Designing a nanobody against a CopG domain protein

A protein surface that mixes charged and nonpolar side chains poses two chemical problems at once. A binder gains by shielding the nonpolar groups from water, but it pays for every charge or hydrogen-bonding group that it buries without a partner. The target here, a ribbon-helix-helix CopG domain-containing protein from Bacteria candidate phyla, presents such a surface across its helices and strands.

Target sequence: MKNQKNEYFIVLNNKKYSYTLRKIVTNRFFVECKDANIAQEFLSEDIPDLFIDLPKLILAEKEYTEGQADVVRFRLSAEDKKTILKKAYKKGYKTVSEFLRDLALGA

Starting nanobody (VHH) sequence: EVQLQASGGGLVQAGGSLRLSCAASRSLLDFRLLGWYRQAPGKQRELVASITREGYLLYPDSVKGRFAISRDNAENTVYLQMNSLKPEDTAVYYCNTRDSDRRDFWGQGTQVTVSS

Modelled complex:
């Protein structure tokens, strides 16, 4: 009887946005938030960080649906960036973003 | 080390109100997340309200419209206003903070008992 589903809401700009947490096992939760495009597992220790990030993710997703392509950002070393750029160009891609998207989705 | 001191609990009739306070030993601006949790006997600890440093508010549906978290950065104090209290709100309430290094700090609990 430990797999309880809890509904929560966030108040942003006088609107409410809901999300749910469902306990899977002692240290893992499944989190769903349609407005942030999230449906995945999190460790219990990472839930507070999710609470910190979730409002920003909702706002970013709202901005995306208003006509702009979404952006994924990550940190990497300058050397790794050079290597990725060379591979993208060698394969005929115009941008690193196009290369990385095809690589990740095509796996 | 961060010290958090929760107070304001007590016995109240159903439908009543209480205001919990949590005094922190340093600036609330040092924390990315401030929150109130509760734990009833035999149940797991659950979030009842949180506020991010930016001021975003998070609540479970179980307290919808009845609880409000706030803070006073000048007094380094976090509050939980609890209205329309129900017997199922009976629990020990804990305040919690998380800093930018992902460290959690917990206060001692304060007992809230709601009689029918």
């Amino acid at each position: 009887m430990k797999n309880q589903k809890n509904e929560y809401f966030i108040v942003l700009n006088n609107k409410k946005y809901s999300y749910t947490l469902r306990k899977i096992v002692t240290n893992r939760f499944f989190v769903e938030c349609k407005d942030a495009n999230i449906a995945q597992e999190f460790l219990s220790e990472d839930i507070p960080d999710l609470f910190i990030d979730l409002p920003k993710l909702i706002l970013a997703e709202k901005e995306y649906t208003e006509g702009q392509a979404d952006v994924v950002r990550f940190r990497l070393s300058a050397e790794d960036k050079k290597t990725i750029l060379k591979k993208a160009y060698k394969k005929g891609y115009k941008t690193v973003s196009e290369f990385l998207r095809d690589l990740a989705l095509g796996a | 080390e961060v010290q958090l001191q929760a107070s304001g609990g007590g016995l109240v009739q159903a439908g009543g109100s209480l205001r919990l306070s949590c005094a922190a030993s340093r600036s609330l601006l040092d924390f990315r997340l401030l929150g109130w949790y509760r734990q009833a006997p035999g149940k797991q600890r659950e979030l009842v309200a949180s506020i991010t440093r930016e001021g975003y508010l998070l609540y479970p549906d179980s307290v919808k419209g009845r609880f409000a978290i706030s803070r006073d950065n000048a007094e380094n104090t976090v509050y939980l206003q609890m209205n329309s209290l129900k017997p199922e709100d009976t629990a020990v309430y804990y305040c919690n903070t998380r800093d930018s290094d992902r460290r959690d700090f917990w206060g001692q609990g304060t007992q809230v008992t709601v009689s029918s």

Residues are numbered sequentially along each chain, not by an antibody scheme, and the nanobody's variable loops are called CDR1, CDR2 and CDR3. All structures and binding outcomes here are computed predictions, not measurements. Each step makes substitutions in the best design so far and is compared with it. At first this is the starting nanobody, which the calculation cannot place reliably on the target.

1. With T52E/E54L/Y59H, predicted affinity is lower. These substitutions move an acidic group within the binder's CDR2, add a leucine and exchange a tyrosine for a smaller, more polar ring. Neither sequence has a reliable pose, so contacts cannot explain the loss, and the starting design is retained.

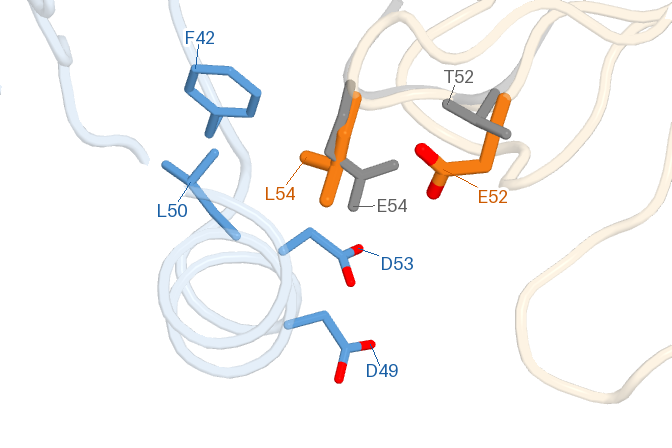
Binder substitutions E54L and T52E, with the old binder overlaid on the new pose, showing old side chains in gray, new ones in orange and target F42, D49, L50 and D53 in blue. The close-ups each come from a single predicted structure, whose polar contacts are dashed; a bond that most other predictions lack is treated as absent in the text.

2. R32E/S50L leaves computed binding about the same. A charge is reversed in CDR1, and a small hydroxyl side chain in CDR2 becomes larger and nonpolar. The binder's placement is uncertain before and after, so the result says little about either position. Neither substitution is kept.

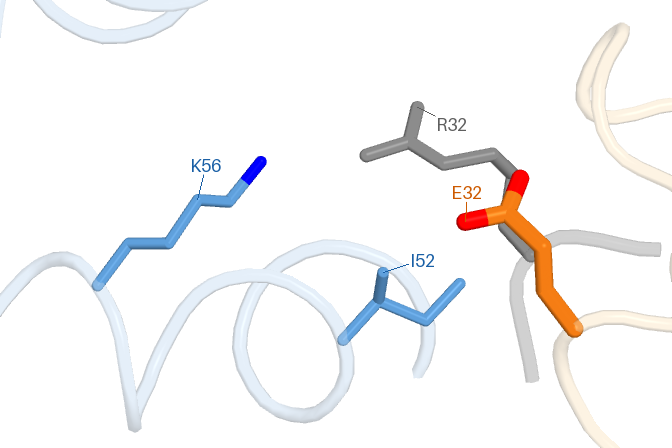
Binder substitution R32E with target I52 and K56.

3. The predicted effect of T52F/E54Q is roughly neutral. CDR2 gains an aromatic ring and loses a negative charge. A phenylalanine can bury considerable surface if it has a partner to rest against, but no dependable binding arrangement emerges, and the starting design stays.

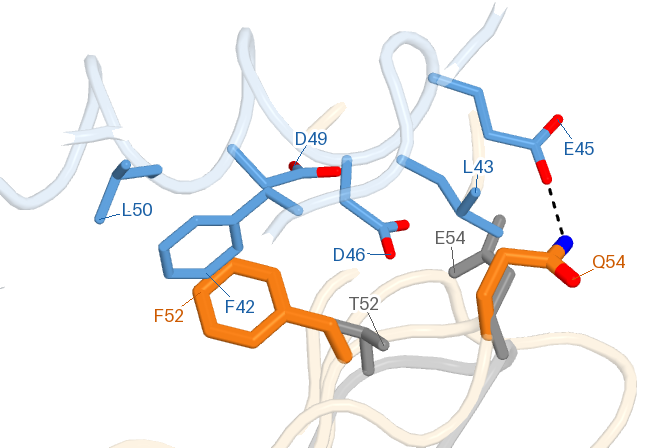
Binder substitutions T52F and E54Q with target F42, L43, E45, D46, D49 and L50, the old binder overlaid on the new pose.

4. Y59N/D104G is disfavored by the calculation. An aromatic ring in CDR2 gives way to a short amide, while CDR3 trades a carboxylate for a flexible glycine. With neither version firmly positioned, the decline cannot be traced to a contact, and the pair is dropped.

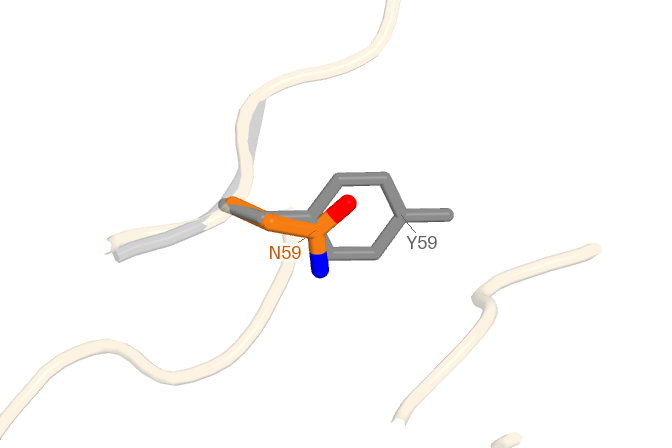
Binder substitution Y59N, the old binder overlaid on the new pose, with no target residue near enough to draw.

5. Computed binding goes down with R32Y/R98N. The binder loses a positive charge from both CDR1 and CDR3, receiving neutral hydrogen-bonding side chains in return. Its position on the target remains unresolved, which leaves the cause open. Both arginines stay.

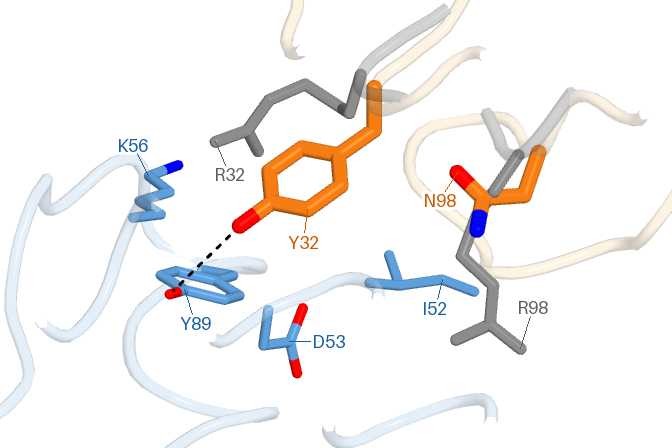
Binder substitutions R98N and R32Y with target I52, D53, K56 and Y89, the old binder overlaid on the new pose.

6. R98A/R102K has a negative predicted effect. One CDR3 arginine is cut back to a methyl group, and the other becomes a lysine of the same charge. There is no trustworthy interface by which to separate the drastic change from the mild one, and neither is carried forward.

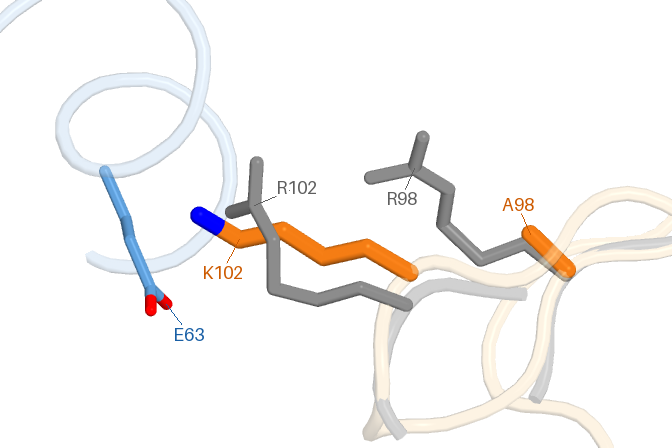
Binder substitutions R102K and R98A with target E63, the old binder overlaid on the new pose.

7. For L34P/L57I/R98Y, predicted affinity is lower. The binder gains a proline in CDR1, a beta-branched side chain in CDR2 and an aromatic ring in CDR3. Proline restricts the backbone and removes its amide hydrogen, so it may disturb the fold, although no reliable pose supports that inference. The set is discarded.

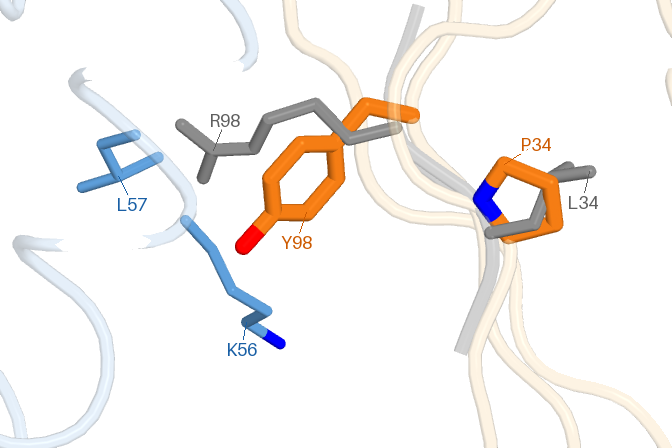
Binder substitutions R98Y and L34P with target K56 and L57, the old binder overlaid on the new pose.

8. The calculation disfavors R32K/L57E/R98E. The lysine preserves the charge of CDR1, whereas the glutamates make CDR2 and CDR3 more negative. Neither design settles convincingly on the target, so no particular repulsion can be blamed. The starting design stands.

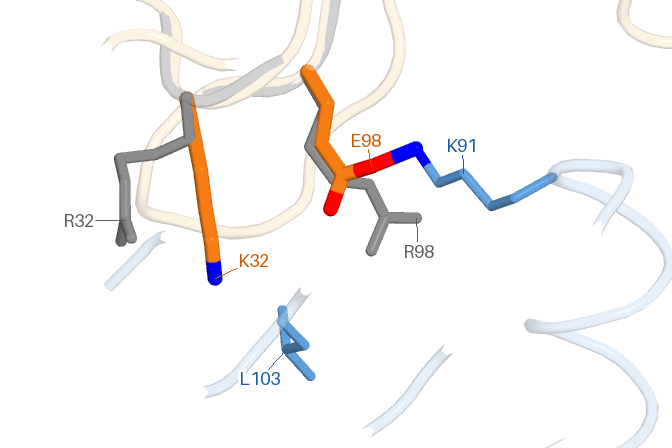
Binder substitutions R98E and R32K with target K91 and L103, the old binder overlaid on the new pose.

9. With L33I/Y56A, computed binding goes down. The first substitution reshapes a nonpolar side chain in CDR1, and the second removes a ring from CDR2. Lost packing surface is a possible cause, but the poses are too uncertain to show it. The pair is not kept.

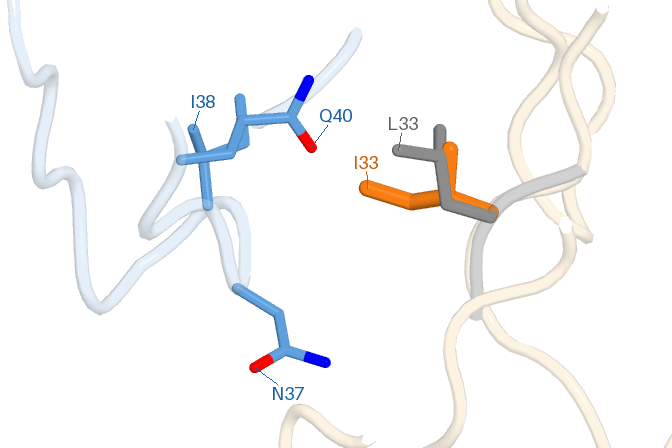
Binder substitution L33I with target N37, I38 and Q40, the old binder overlaid on the new pose.

10. The predicted effect of L33Y/L58V/Y59W is negative. Binder positions 33 and 59 grow bulkier while position 58 shrinks. The added aromatic surface yields no well-defined complex, so there are no contacts to interpret, and the starting sequence remains the best design so far.

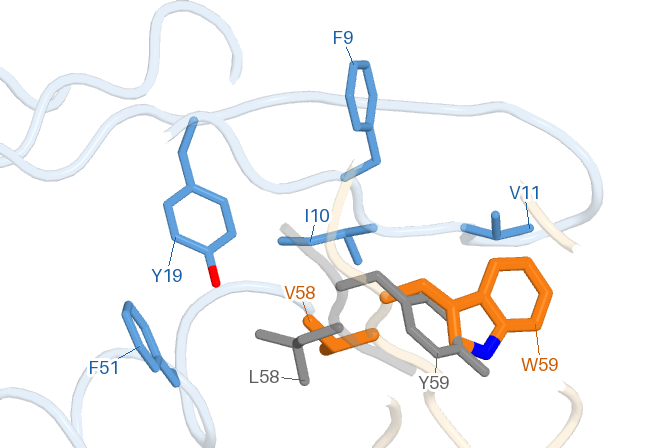
Binder substitutions L58V and Y59W with target F9, I10, V11, Y19 and F51.

11. Y59L/R102P gives lower predicted affinity. CDR2 loses an aromatic ring, and CDR3 exchanges a positive charge for a constrained backbone. Either change could matter, but the binder's placement is again too doubtful to tell. Both are set aside.

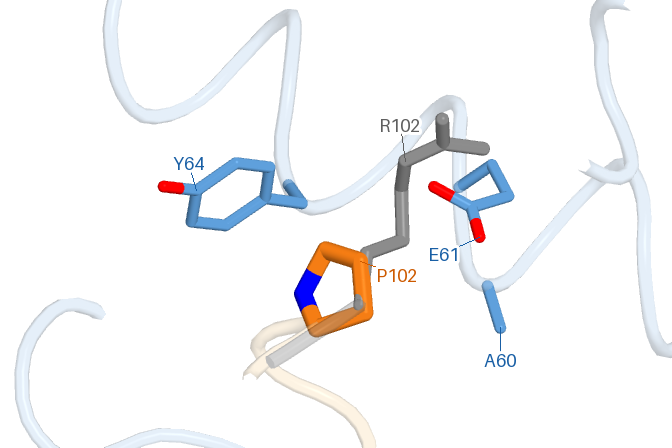
Binder substitution R102P with target A60, E61 and Y64, the old binder overlaid on the new pose.

12. With R98Y/D104H, predicted affinity is higher. Where the starting design has no settled pose, this one has an interface that can be read. Binder Y98 lies against target P48, D49 and I52 and forms a hydrogen bond to D49, while binder H104 also rests on target P48. Tyrosine plausibly suits this helical patch because it offers a ring to the nonpolar side chains and a hydroxyl to the carboxylate. Removing binder D104 may also ease the approach to an acidic surface. R98Y was part of the unfavorable set in step 7, so the gain is assigned to the pair, which is carried forward as the best design so far.

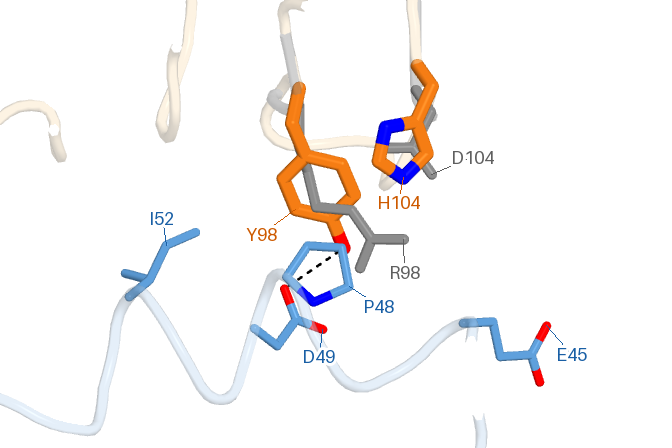
Binder substitutions R98Y and D104H with target E45, P48, D49 and I52.

13. Computed binding goes down sharply with R32N/T52N/R102N. In the best design so far, binder R32 forms a salt bridge with target D49 and leans on target I52. Binder R102 forms salt bridges with target D46 and D49 and a hydrogen bond to the backbone of target E45, whereas binder T52 only grazes target F51 and I52. The variant loses its defined pose, perhaps because short, neutral asparagines cannot replace the charge pairing of the arginines. It is discarded.

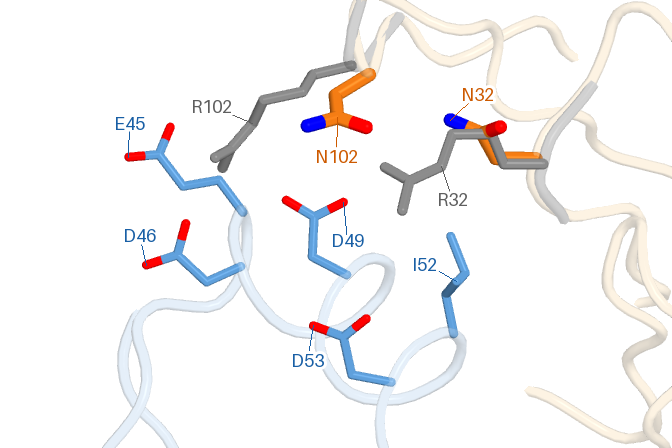
Binder substitutions R102N and R32N with target E45, D46, D49, I52 and D53, the variant overlaid on the earlier pose.

14. L58Y/R102Q is strongly disfavored by the calculation. Before the change, binder L58 nestles against target I10 and F51, and binder R102 engages the acidic helix. Afterward, no reliable pose remains. Glutamine can donate hydrogen bonds but cannot form a salt bridge, and tyrosine may be too large for the space that leucine occupies. The two effects cannot be separated, and neither substitution is kept.

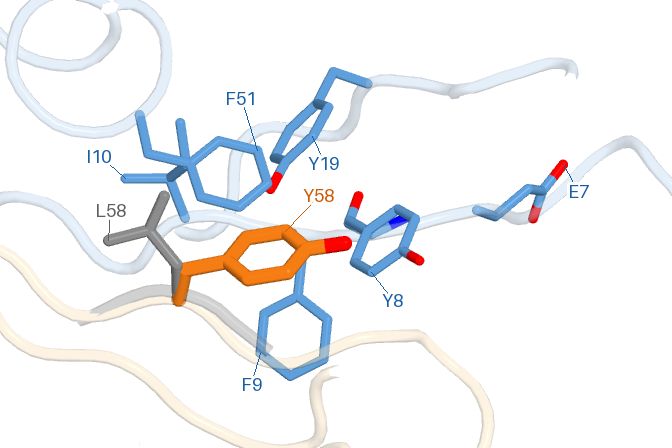
Binder substitution L58Y with target E7, Y8, F9, I10, Y19 and F51, the variant overlaid on the earlier pose.

15. For Y59D/R102Q, predicted affinity is much lower. Binder Y59 normally makes a backbone-to-backbone hydrogen bond with target F9 and packs against target F9 and V11. Aspartate could in principle keep that bond, but it would put a charge beside nonpolar groups. The positive charge at binder position 102 disappears as well, so either substitution may account for the loss of a dependable pose. The pair is dropped.

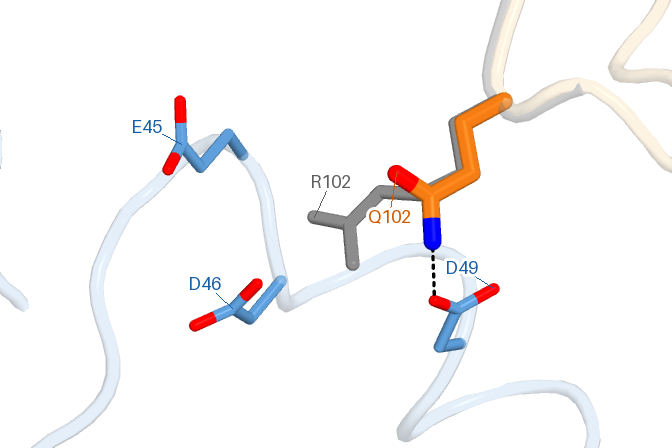
Binder substitution R102Q with target E45, D46 and D49.

16. L58Y/R102N has a large negative predicted effect. The binder again replaces the leucine that touches target I10 and F51 and the arginine that pairs with target D46 and D49, and its placement becomes uncertain. Steps 13 to 16 all neutralize binder position 102, which suggests that its charge matters, although that change is never made alone. The design from step 12 is retained.

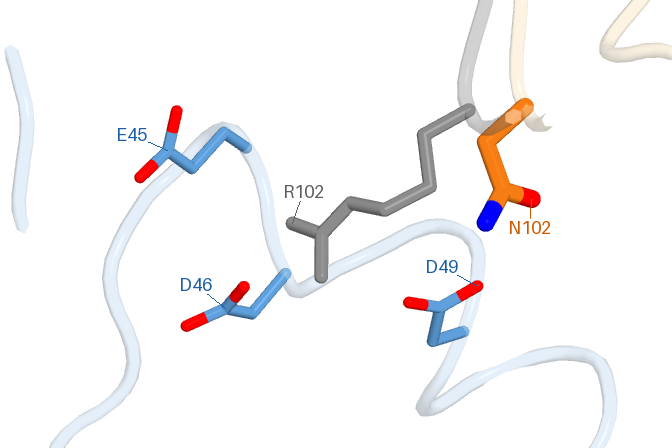
Binder substitution R102N with target E45, D46 and D49, the variant overlaid on the earlier pose.

17. The calculation strongly disfavors L58G/Y98Q/H104Q. Glycine at binder position 58 leaves no side chain to meet target I10 and F51, and flexible amides replace the CDR3 rings that cover target P48. The pose is no longer well defined even though binder R102 remains, so that charge appears insufficient by itself. The set is not carried forward.

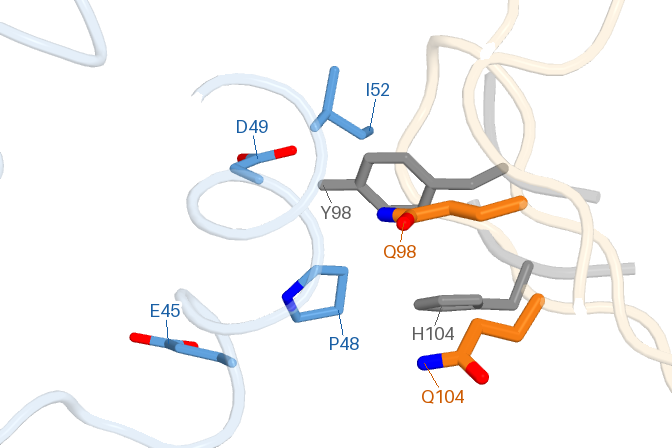
Binder substitutions Y98Q and H104Q with target E45, P48, D49 and I52.

18. With L58I/Y59F/Y98M, computed binding goes down steeply. All three new side chains are nonpolar, yet the binder cannot be placed with confidence. Methionine lacks both the ring and the hydroxyl of binder Y98, which packs on the helix and hydrogen-bonds to target D49. That loss is a plausible cause, but altered branching at binder position 58 or the missing hydroxyl at 59 could contribute. The design from step 12 stays.

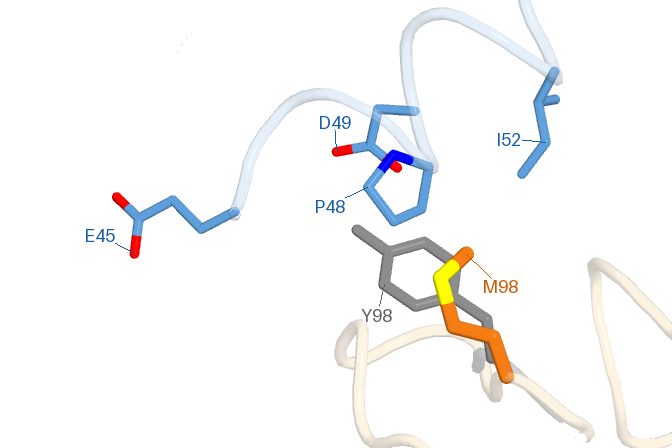
Binder substitution Y98M with target E45, P48, D49 and I52.

19. For R32K/L58N/R102K, predicted affinity is much higher. Binder N58 keeps the contact that leucine made with target I10, gives up target F51, and now touches and hydrogen-bonds to target Y19. Binder K32 still rests on target I52 but loses the salt bridge to D49. Binder K102 retains a salt bridge with target D49 while losing the links to D46 and the E45 backbone. A small amide may fit well where nonpolar target I10 adjoins the hydroxyl-bearing Y19, but with other polar interactions lost, the contacts do not fully explain so large a gain. No substitution is isolated, and all three are kept.

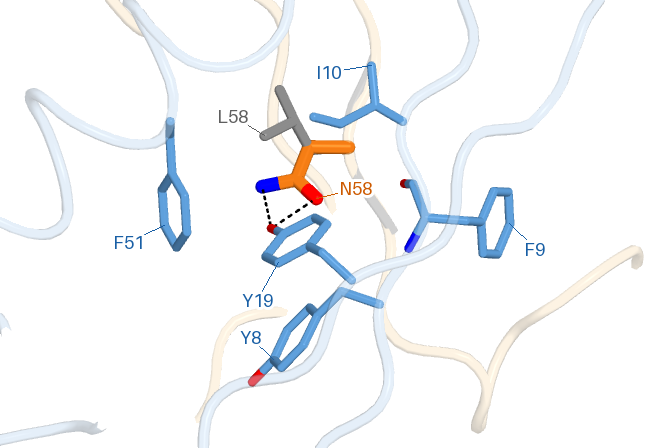
Binder substitution L58N with target Y8, F9, I10, Y19 and F51.

The best design overall is that of step 19, which carries R32K/L58N/R98Y/R102K/D104H. Its predicted affinity is much higher than that of the starting nanobody, and its interface is modelled with moderate confidence.

Final sequence: EVQLQASGGGLVQAGGSLRLSCAASRSLLDFKLLGWYRQAPGKQRELVASITREGYLNYPDSVKGRFAISRDNAENTVYLQMNSLKPEDTAVYYCNTYDSDKRHFWGQGTQVTVSS

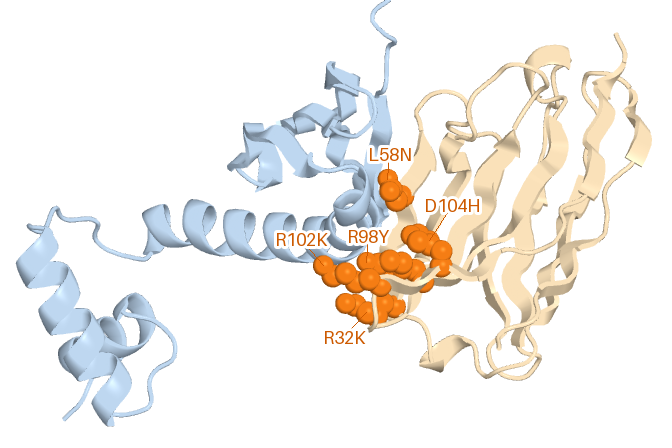
The whole final complex, with the target in pale blue, the binder in pale orange and the side chains that differ from the start as orange spheres.

The predictions favor a binder that covers the target's helical patch and its neighboring strand together. On the helix, they favor rings at binder positions 98 and 104, with tyrosine covering target P48 and I52 while hydrogen-bonding to D49, and histidine also meeting P48. Binder L33 adds nonpolar packing against target P48, F51 and I52. Long, positive side chains suit binder positions 32 and 102, where lysines lie against target I52 and pair with target D49, respectively. These lysines also occur in the disfavored sets of steps 6 and 8, so their value probably depends on the rest of the interface.

Along the strand, binder L57, Y59 and D61 make backbone hydrogen bonds to target V11, F9 and E7, respectively, although the last pairing brings like charges close. The favored design has a tyrosine at binder position 59 over target F9 and V11, and a small amide at position 58 that reaches target Y19. Nearby, binder Y56 packs against target L12, P55 and L59, and binder E54 forms a salt bridge with target K56. The framework contributes too, notably binder L47 against target Y8 and F51, although no step tests it.

The combinations to avoid, according to the predictions, are those that neutralize binder position 102, remove the tyrosine at 98 or 59, or put tyrosine, glycine or isoleucine at 58. Each warning rests on substitutions made in groups. Overall, the calculation favors a binder that packs against the target's nonpolar patches while supplying polar partners for target D49 and Y19.